Tuning a nanobody against Methanolobus acylphosphatase

The starting design is a nanobody modelled with its CDR2 loop alongside an exposed strand of the target, an acylphosphatase from Methanolobus, and its CDR3 loop reaching a neighbouring helix.

Target sequence: MKKRAEIIIHGRVQKAGFRDFIDEIAFDLDLNGRVRNLDDGTVQVICEGEDSSITILLEKVNITQYPIKVMSIDVVYKEPTGEYSTFDIIREEDLKEAMYEKIDTMVMHLRGICLSP

Starting nanobody: QVQLQESGGGLVAAGGSLRLSCAASGNTSNINVMGWYRQAPGKERELVASITTGGIRAYADSVKGRFTISRDNAKNTVYLAMASLKPEDTAVYYCAAEDRSGGIIRLQYEEDYNYWGQGTQVTVSS

The two are predicted to dock like this:
């Protein structure tokens, strides 16, 4: 039976590799949707697919493996919307941090290279 | 044999708070999921919240952000903290539990819950 789950993962969970770990699980389970870090320190997963696959995902992401410690997981089940054809990692907050570091590096680089013309 | 004992129901004004408790006793070693269902007059019984021993919590969309389920695994006791209560939250609240009788644990399916309490009335006045 196809379902939609809106999931919030609490704990020490906004660490390198955790969203990639969730993405791998979703791929293996043929689930569509998205994973992203939220500003409050949680990880949000929206997934659609077989109900049994969603249950397996919930169990598999509930880990304690340094540096990750999942303290709790909240889920709301809904009817699927069909809006997702893939499972994607949303990395906007990582883009902001990477852009900040890259902007500083790029400004130094651009002053040496791009200001030549 | 598992018995569920609910407590904490009552009358509360809209916007108020209430905390329900449910203790499981008996052969509790195989209980994985505990939770709360509610039934308002003239409506079907619906999931409010449920929680696994591992801390996976399911909520009805209508209570998300207002209700919090928690569990003391050592005491086999589940709690429902209800805040920002509305008149539509008025119902009989039933504690429910599922033992490990199958492989995959499903939190949202009423038919998977083997044990039920007698229910406690929650009334929210306007």
């Amino acid at each position: 039976m196809k379902k939609r789950a809106e999931i919030i993962i609490h704990g020490r969970v906004q660490k390198a590799g955790f969203r990639d770990f969730i993405d791998e699980i979703a791929f293996d389970l043929d689930l569509n949707g998205r994973v992203r870090n939220l500003d409050d320190g949680t990880v949000q997963v929206i997934c659609e697919g077989e109900d049994s696959s969603i249950t397996i995902l919930l169990e598999k992401v509930n880990i304690t493996q340094y540096p990750i410690k999942v303290m709790s997981i909240d889920v709301v089940y809904k009817e699927p919307t069909g809006e997702y054809s893939t499972f994607d990692i949303i990395r906007e907050e990582d883009l902001k941090e990477a852009m900040y570091e890259k902007i500083d590096t790029m400004v130094m680089h651009l002053r040496g290279i791009c200001l030549s013309p | 044999q598992v018995q569920l004992q609910e407590s904490g129901g009552g009358l509360v004004a809209a916007g108020g708070s209430l905390r329900l408790s449910c203790a499981a006793s008996g052969n509790t070693s195989n209980i994985n999921v505990m939770g709360w269902y509610r039934q308002a007059p003239g409506k079907e019984r619906e999931l409010v919240a449920s929680i696994t021993t591992g801390g996976i919590r399911a909520y009805a969309d209508s209570v998300k952000g207002r209700f919090t389920i928690s569990r003391d695994n050592a005491k086999n006791t589940v709690y429902l903290a209800m805040a920002s209560l509305k008149p539509e939250d008025t119902a009989v609240y039933y504690c429910a539990a599922e033992d490990r009788s199958g492989g995959i644990i499903r939190l949202q399916y009423e038919e998977d819950y083997n044990y039920w309490g007698q229910g406690t009335q929650v009334t929210v006045s306007s």

Numbering is sequential along each chain, not by an antibody scheme. All structures and effects here are computed, and none has been confirmed by experiment.

In CDR2, the backbones of Gly55, Arg57 and Tyr59 hydrogen-bond to those of target Ile73 and Val75, much as strands pair in a sheet. In CDR3, Ile104 and Tyr109 meet the helix, and Gln108 lies against target Tyr77. Each mutant is made from the parent sequence, meaning the best design so far, and compared with it. Substitutions are always in the nanobody.

The first mutant combines Gly55 to Arg with Tyr59 to Phe. Both original residues pair with the target strand, and Tyr59 also rests on target Asp74. The mutant is predicted to be a far weaker binder, and it has no reliable docked structure. A long arginine may crowd the strand, or the tyrosine hydroxyl may matter; the two effects cannot be separated.

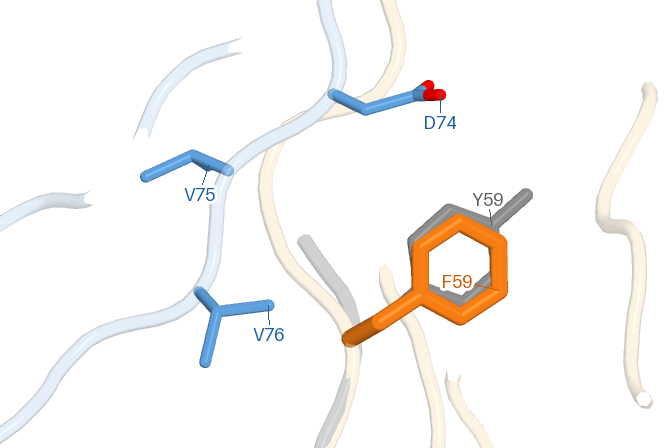
Tyr59 to Phe, overlaid on the parent's pose near target Asp74, Val75 and Val76, with the old side chain gray, the new one orange and target residues blue. The close-ups each come from a single predicted structure, whose polar contacts are dashed; the text goes by what most predictions agree on, which may be fewer bonds.

Next come Arg57 to Phe and Ile104 to Ser. Besides its backbone pairing, Arg57 forms a salt bridge with target Asp74 and a hydrogen bond with Ser72, while Ile104 touches target Thr55 and Ile56. Predicted binding is much weaker, with no dependable pose. Phenylalanine cannot make those polar side-chain bonds and serine offers little nonpolar surface, so either could be responsible.

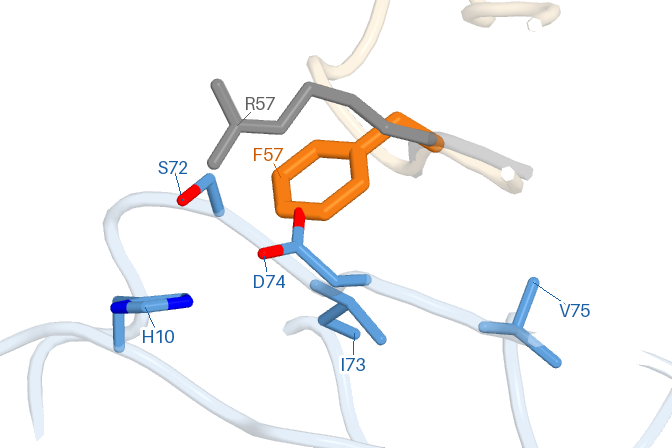
Arg57 to Phe, overlaid on the parent's pose near target Ser72 and Asp74.

Arg106 to Pro changes a CDR3 residue with no consistent target contact. Predicted affinity is severely compromised, and the placement becomes uncertain. Lost contacts do not explain this, though proline restricts the backbone and may distort this version of the loop.

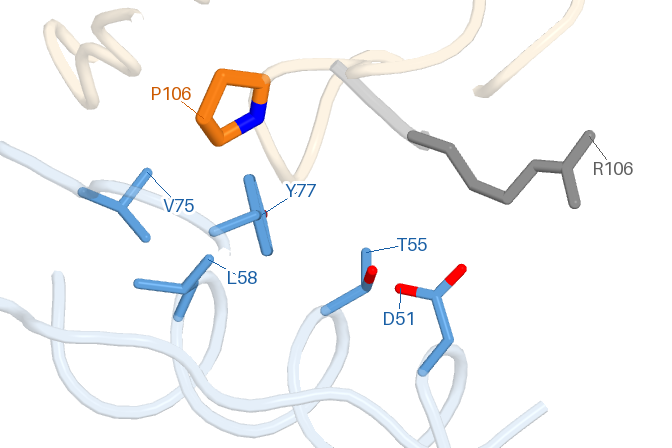
Arg106 to Pro, overlaid on the parent's pose near target Asp51, Thr55 and Tyr77.

Ala58 to Val is paired with Gln108 to Ile. Ala58 only grazes target Val75 and Tyr77, and Gln108 lies against Tyr77. With both applied, binding is expected to go up, and this mutant becomes the parent sequence. Val58 and Ile108 both press on Tyr77, although Ile104 loses touch with target Thr55. Branched nonpolar side chains probably cover the aromatic ring better, but neither can be credited alone.

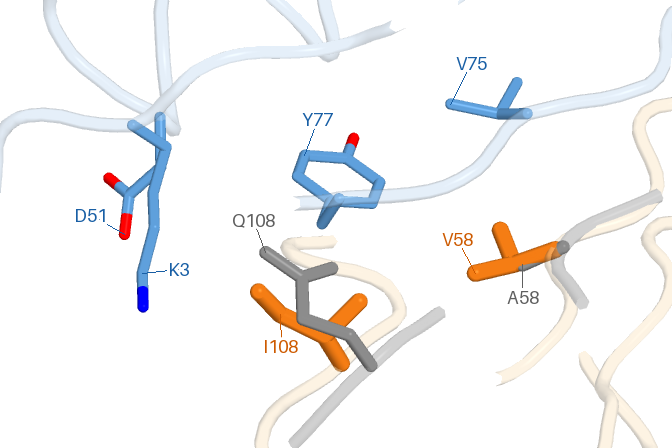
Gln108 to Ile and Ala58 to Val beside target Val75 and Tyr77.

Ile56 to His alters a CDR2 residue nestled against target Leu58, Glu59 and Ile73, where helix meets strand. This mutant is modelled as a far weaker binder and cannot be placed with confidence. A flat, polar ring probably fits this largely nonpolar groove poorly.

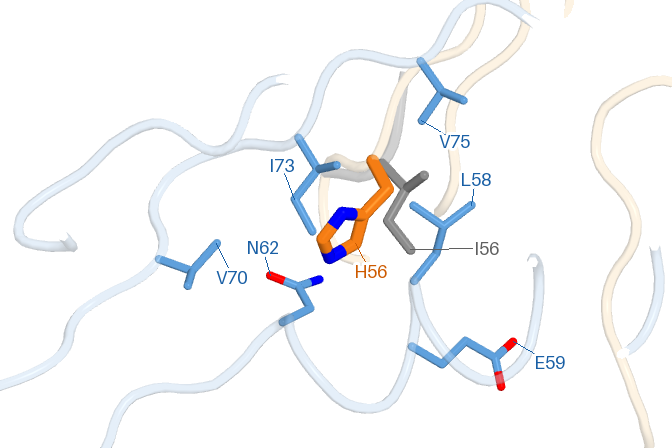
Ile56 to His, overlaid on the parent's pose near target Leu58, Glu59 and Ile73.

Ile105 to Arg is combined with Arg106 to Pro. In the parent sequence, Ile105 makes a backbone hydrogen bond to target Thr55, and Arg106 has no lasting partner. Predicted binding is stronger, and both substitutions are carried forward. Arg105 merely brushes Thr55, while Pro106 settles against target Asp51. The same proline fared badly before, so its effect seems to depend on context: Arg105, the changes at 58 and 108, or both.

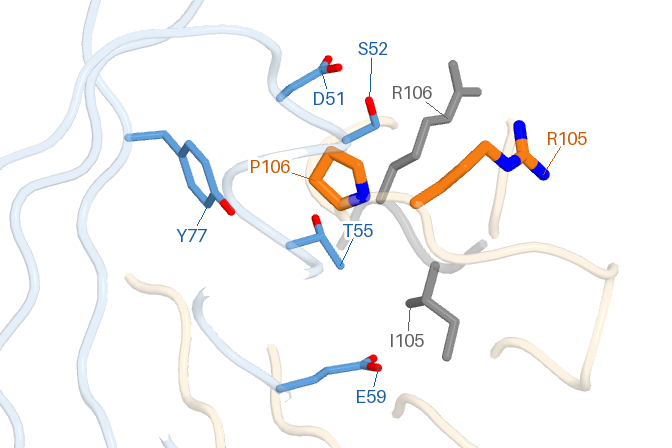
Arg106 to Pro and Ile105 to Arg near target Asp51, Ser52 and Thr55.

The next mutant carries Tyr59 to Arg and Ile108 to Tyr. Tyr59 lies over target Asp74, and Ile108 now touches target Lys3 as well as Tyr77. Modelled affinity is heavily compromised. Arg59 keeps the backbone bond to target Val75 but loses the Asp74 contact, despite its complementary charge. Tyr108 keeps its neighbours and adds a hydrogen bond to target Asp51. The lost ring at 59 or the added bulk at 108 may outweigh that gain.

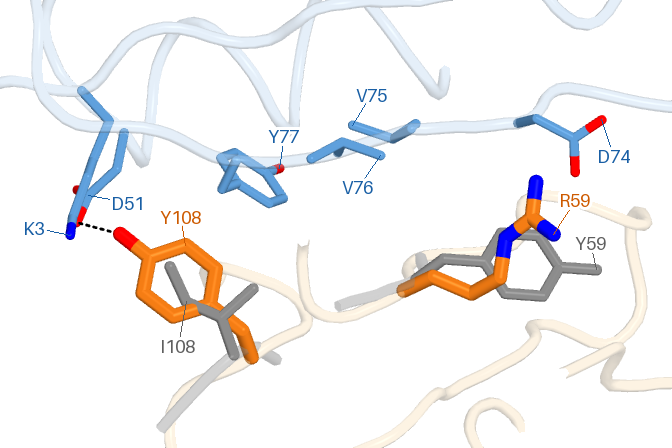
Ile108 to Tyr and Tyr59 to Arg near target Lys3, Asp51, Asp74 and Tyr77.

Gly54 to Asn adds a side chain to a residue with a backbone hydrogen bond to target Asn62. Binding is expected to stay about flat, and the parent sequence is retained. The same bond persists, and the new side chain finds no partner, which likely explains the small effect.

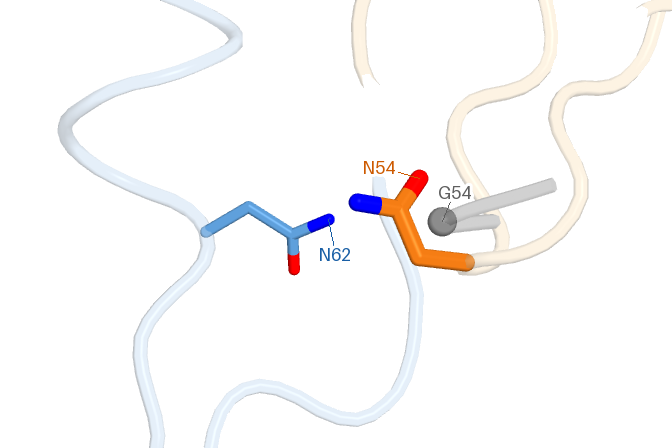
Gly54 to Asn beside target Asn62.

Thr53 to Arg comes with Pro106 to Ser. Thr53 makes no regular contact, whereas Pro106 leans on target Asp51. The mutant is predicted to be the weaker binder. Neither new residue engages the target consistently. Losing the proline's contact and rigidity is a plausible cause, though Arg53 may contribute.

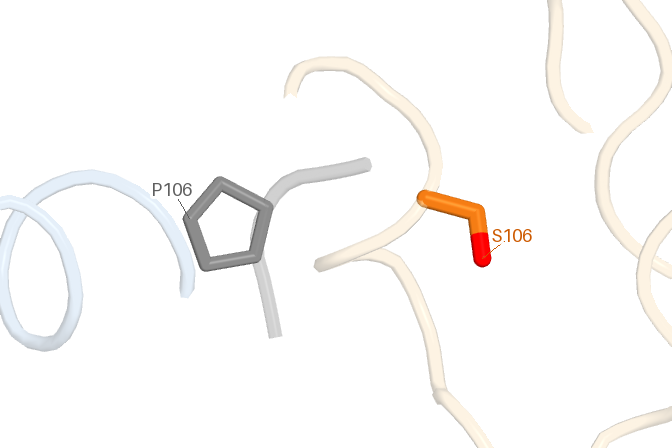
Pro106 to Ser, with the parent overlaid on the mutant's pose and no target residue near enough to draw.

Arg57 to Phe returns, this time with Tyr59 to Val. Both original residues pair with the target strand and contact its Asp74. Computed binding is much weaker, and no convincing pose emerges. Removing the salt bridge and the tyrosine ring together probably leaves the backbone pairing with too little support.

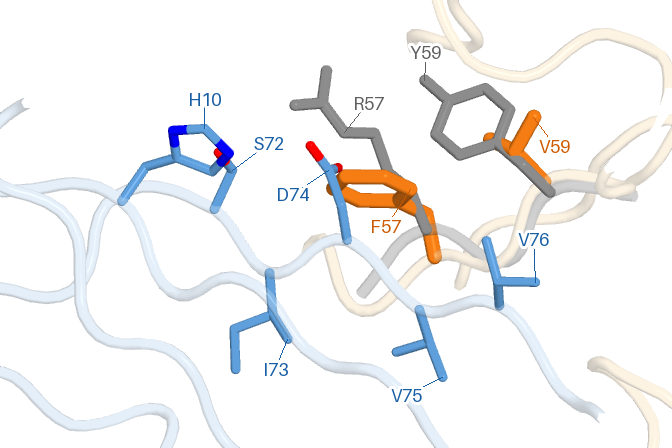
Arg57 to Phe and Tyr59 to Val, overlaid on the parent's pose along target Ser72 to Val76.

Val58 to Ala is joined by Arg105 to Leu. Val58 sits against target Tyr77, and Arg105 skims target Thr55. Predicted affinity is badly compromised, leaving the docking unresolved. Alanine presumably covers less of Tyr77. Leucine also resembles the isoleucine that preceded Pro106 when that proline fared poorly, so either substitution could be at fault.

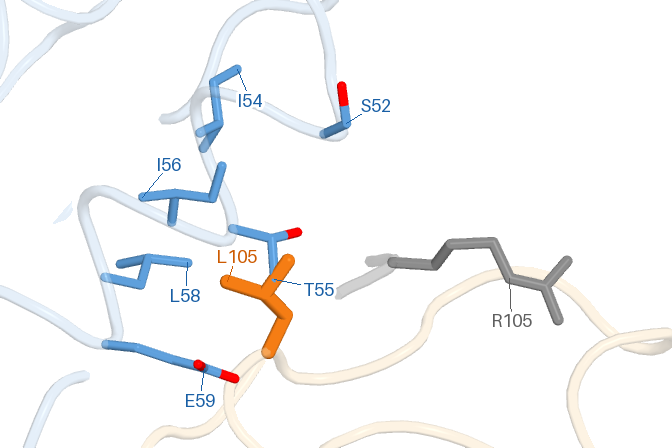
Arg105 to Leu, overlaid on the parent's pose near target Ser52, Thr55 and Glu59.

Val58 to Leu changes that same Tyr77 contact on its own. Binding is expected to go down. Leu58 reaches both target Val75 and Tyr77, but the nanobody's Ile56 loses target Glu59, and Pro106 loses target Asp51. The larger side chain may nudge the nanobody out of its seat.

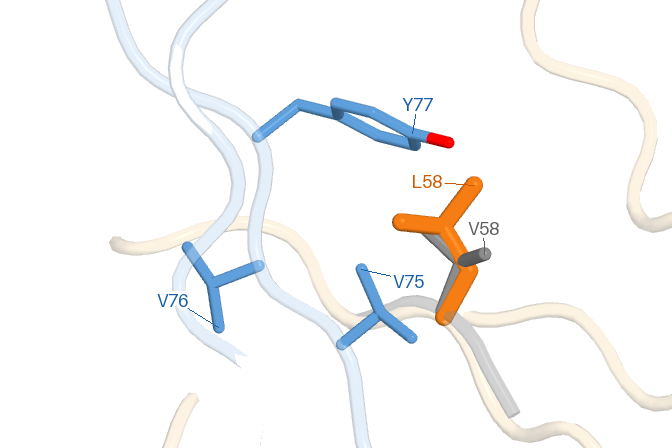
Val58 to Leu beside target Val75 and Tyr77.

Pro106 to Trp puts a large ring in place of the residue resting on target Asp51. This mutant is modelled as the weaker binder. Trp106 spreads over target Asp51, Ser52 and Thr55, and the nanobody's Arg100 gains a salt bridge with target Glu59, while its Ile56 loses that residue. The extra contacts may not repay a shifted fit or a less constrained loop.

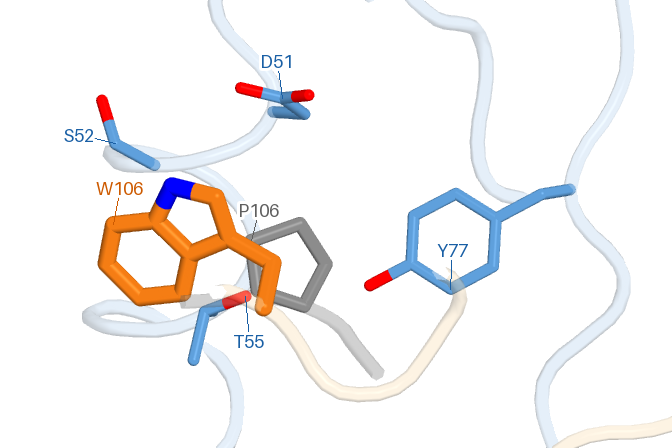
Pro106 to Trp near target Asp51, Ser52 and Thr55.

Gly54 to Trp is combined with Arg57 to Tyr. Gly54 bonds to target Asn62, and Arg57 holds target Ser72 and Asp74. Predicted binding is far weaker, without a trustworthy pose. Once again an aromatic ring displaces the salt-bridging arginine, although tryptophan could also be too large for a site that accepts asparagine.

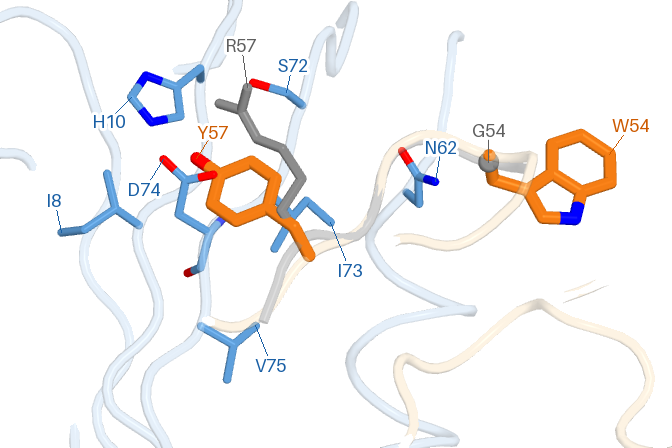
Arg57 to Tyr and Gly54 to Trp, overlaid on the parent's pose near target Asn62, Ser72 and Asp74.

Val58 to Ser makes the residue against target Tyr77 small and polar. Computed affinity is sharply compromised. Ser58 makes only glancing contact with target Val75 and Tyr77. Arg105 moves onto target Thr55, but the nanobody's Ile56 and Pro106 lose the same contacts as with Leu58. Together, these mutants suggest that position 58 needs a nonpolar side chain of about valine's size.

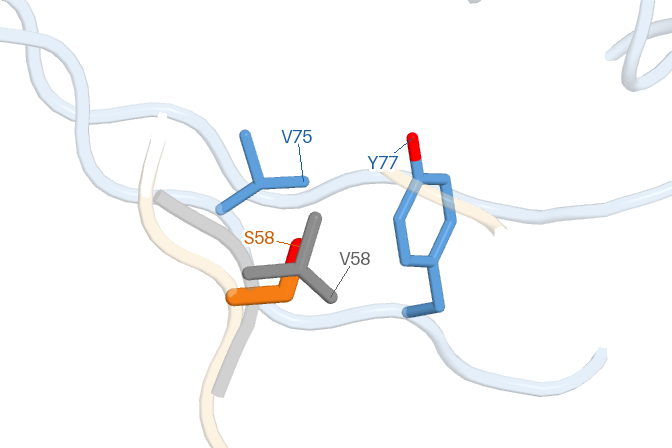
Val58 to Ser beside target Val75 and Tyr77.

Gly55 to Asn changes a residue whose backbone pairs with target Ile73. Binding is expected to go up, and the substitution is kept. Asn55 preserves the pairing, rests against target Ser72 and hydrogen-bonds to the backbone of target Met71. A short polar side chain appears to extend the grip along the strand, where the longer arginine may not have fitted.

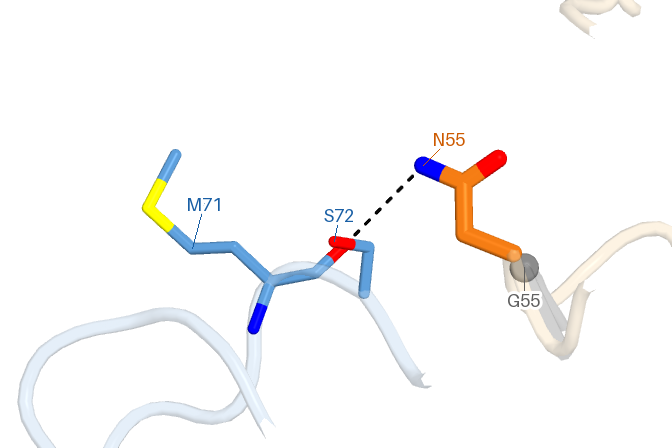
Gly55 to Asn beside target Met71 and Ser72.

This mutant is the best design overall, carrying Gly55 to Asn, Ala58 to Val, Ile105 to Arg, Arg106 to Pro and Gln108 to Ile. Its interface is confidently modelled, and it is predicted to bind far better than the starting design.

Final nanobody: QVQLQESGGGLVAAGGSLRLSCAASGNTSNINVMGWYRQAPGKERELVASITTGNIRVYADSVKGRFTISRDNAKNTVYLAMASLKPEDTAVYYCAAEDRSGGIRPLIYEEDYNYWGQGTQVTVSS

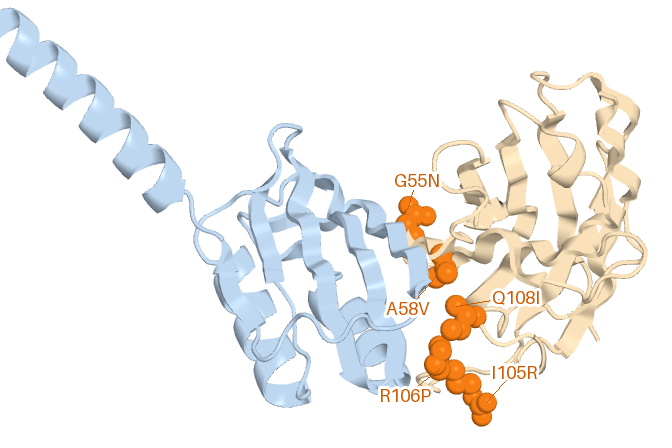
The whole final complex, with the target pale blue, the nanobody pale orange and side chains that differ from the start as orange spheres.

The predictions favor a binder that pairs its backbone with target Ile73 and Val75 and supports that pairing with well-fitted side chains. In this nanobody, that means a short polar Asn55 reaching target Met71, an aliphatic Ile56 between helix and strand, and Arg57 and Tyr59 at target Asp74. Branched nonpolar residues at 58 and 108 suit target Tyr77. Along the helix, Ile104 and Tyr109 remain in place, and Pro106 is favored against target Asp51 in the company of Arg105, Val58 and Ile108.

The predictions disfavor histidine at 56, serine or leucine at 58, and tryptophan at 106. Every mutant replacing Arg57 or Tyr59 also fares much worse, though each carries a second substitution. Bulk added for more contact is best avoided when it disturbs the contacts already in place.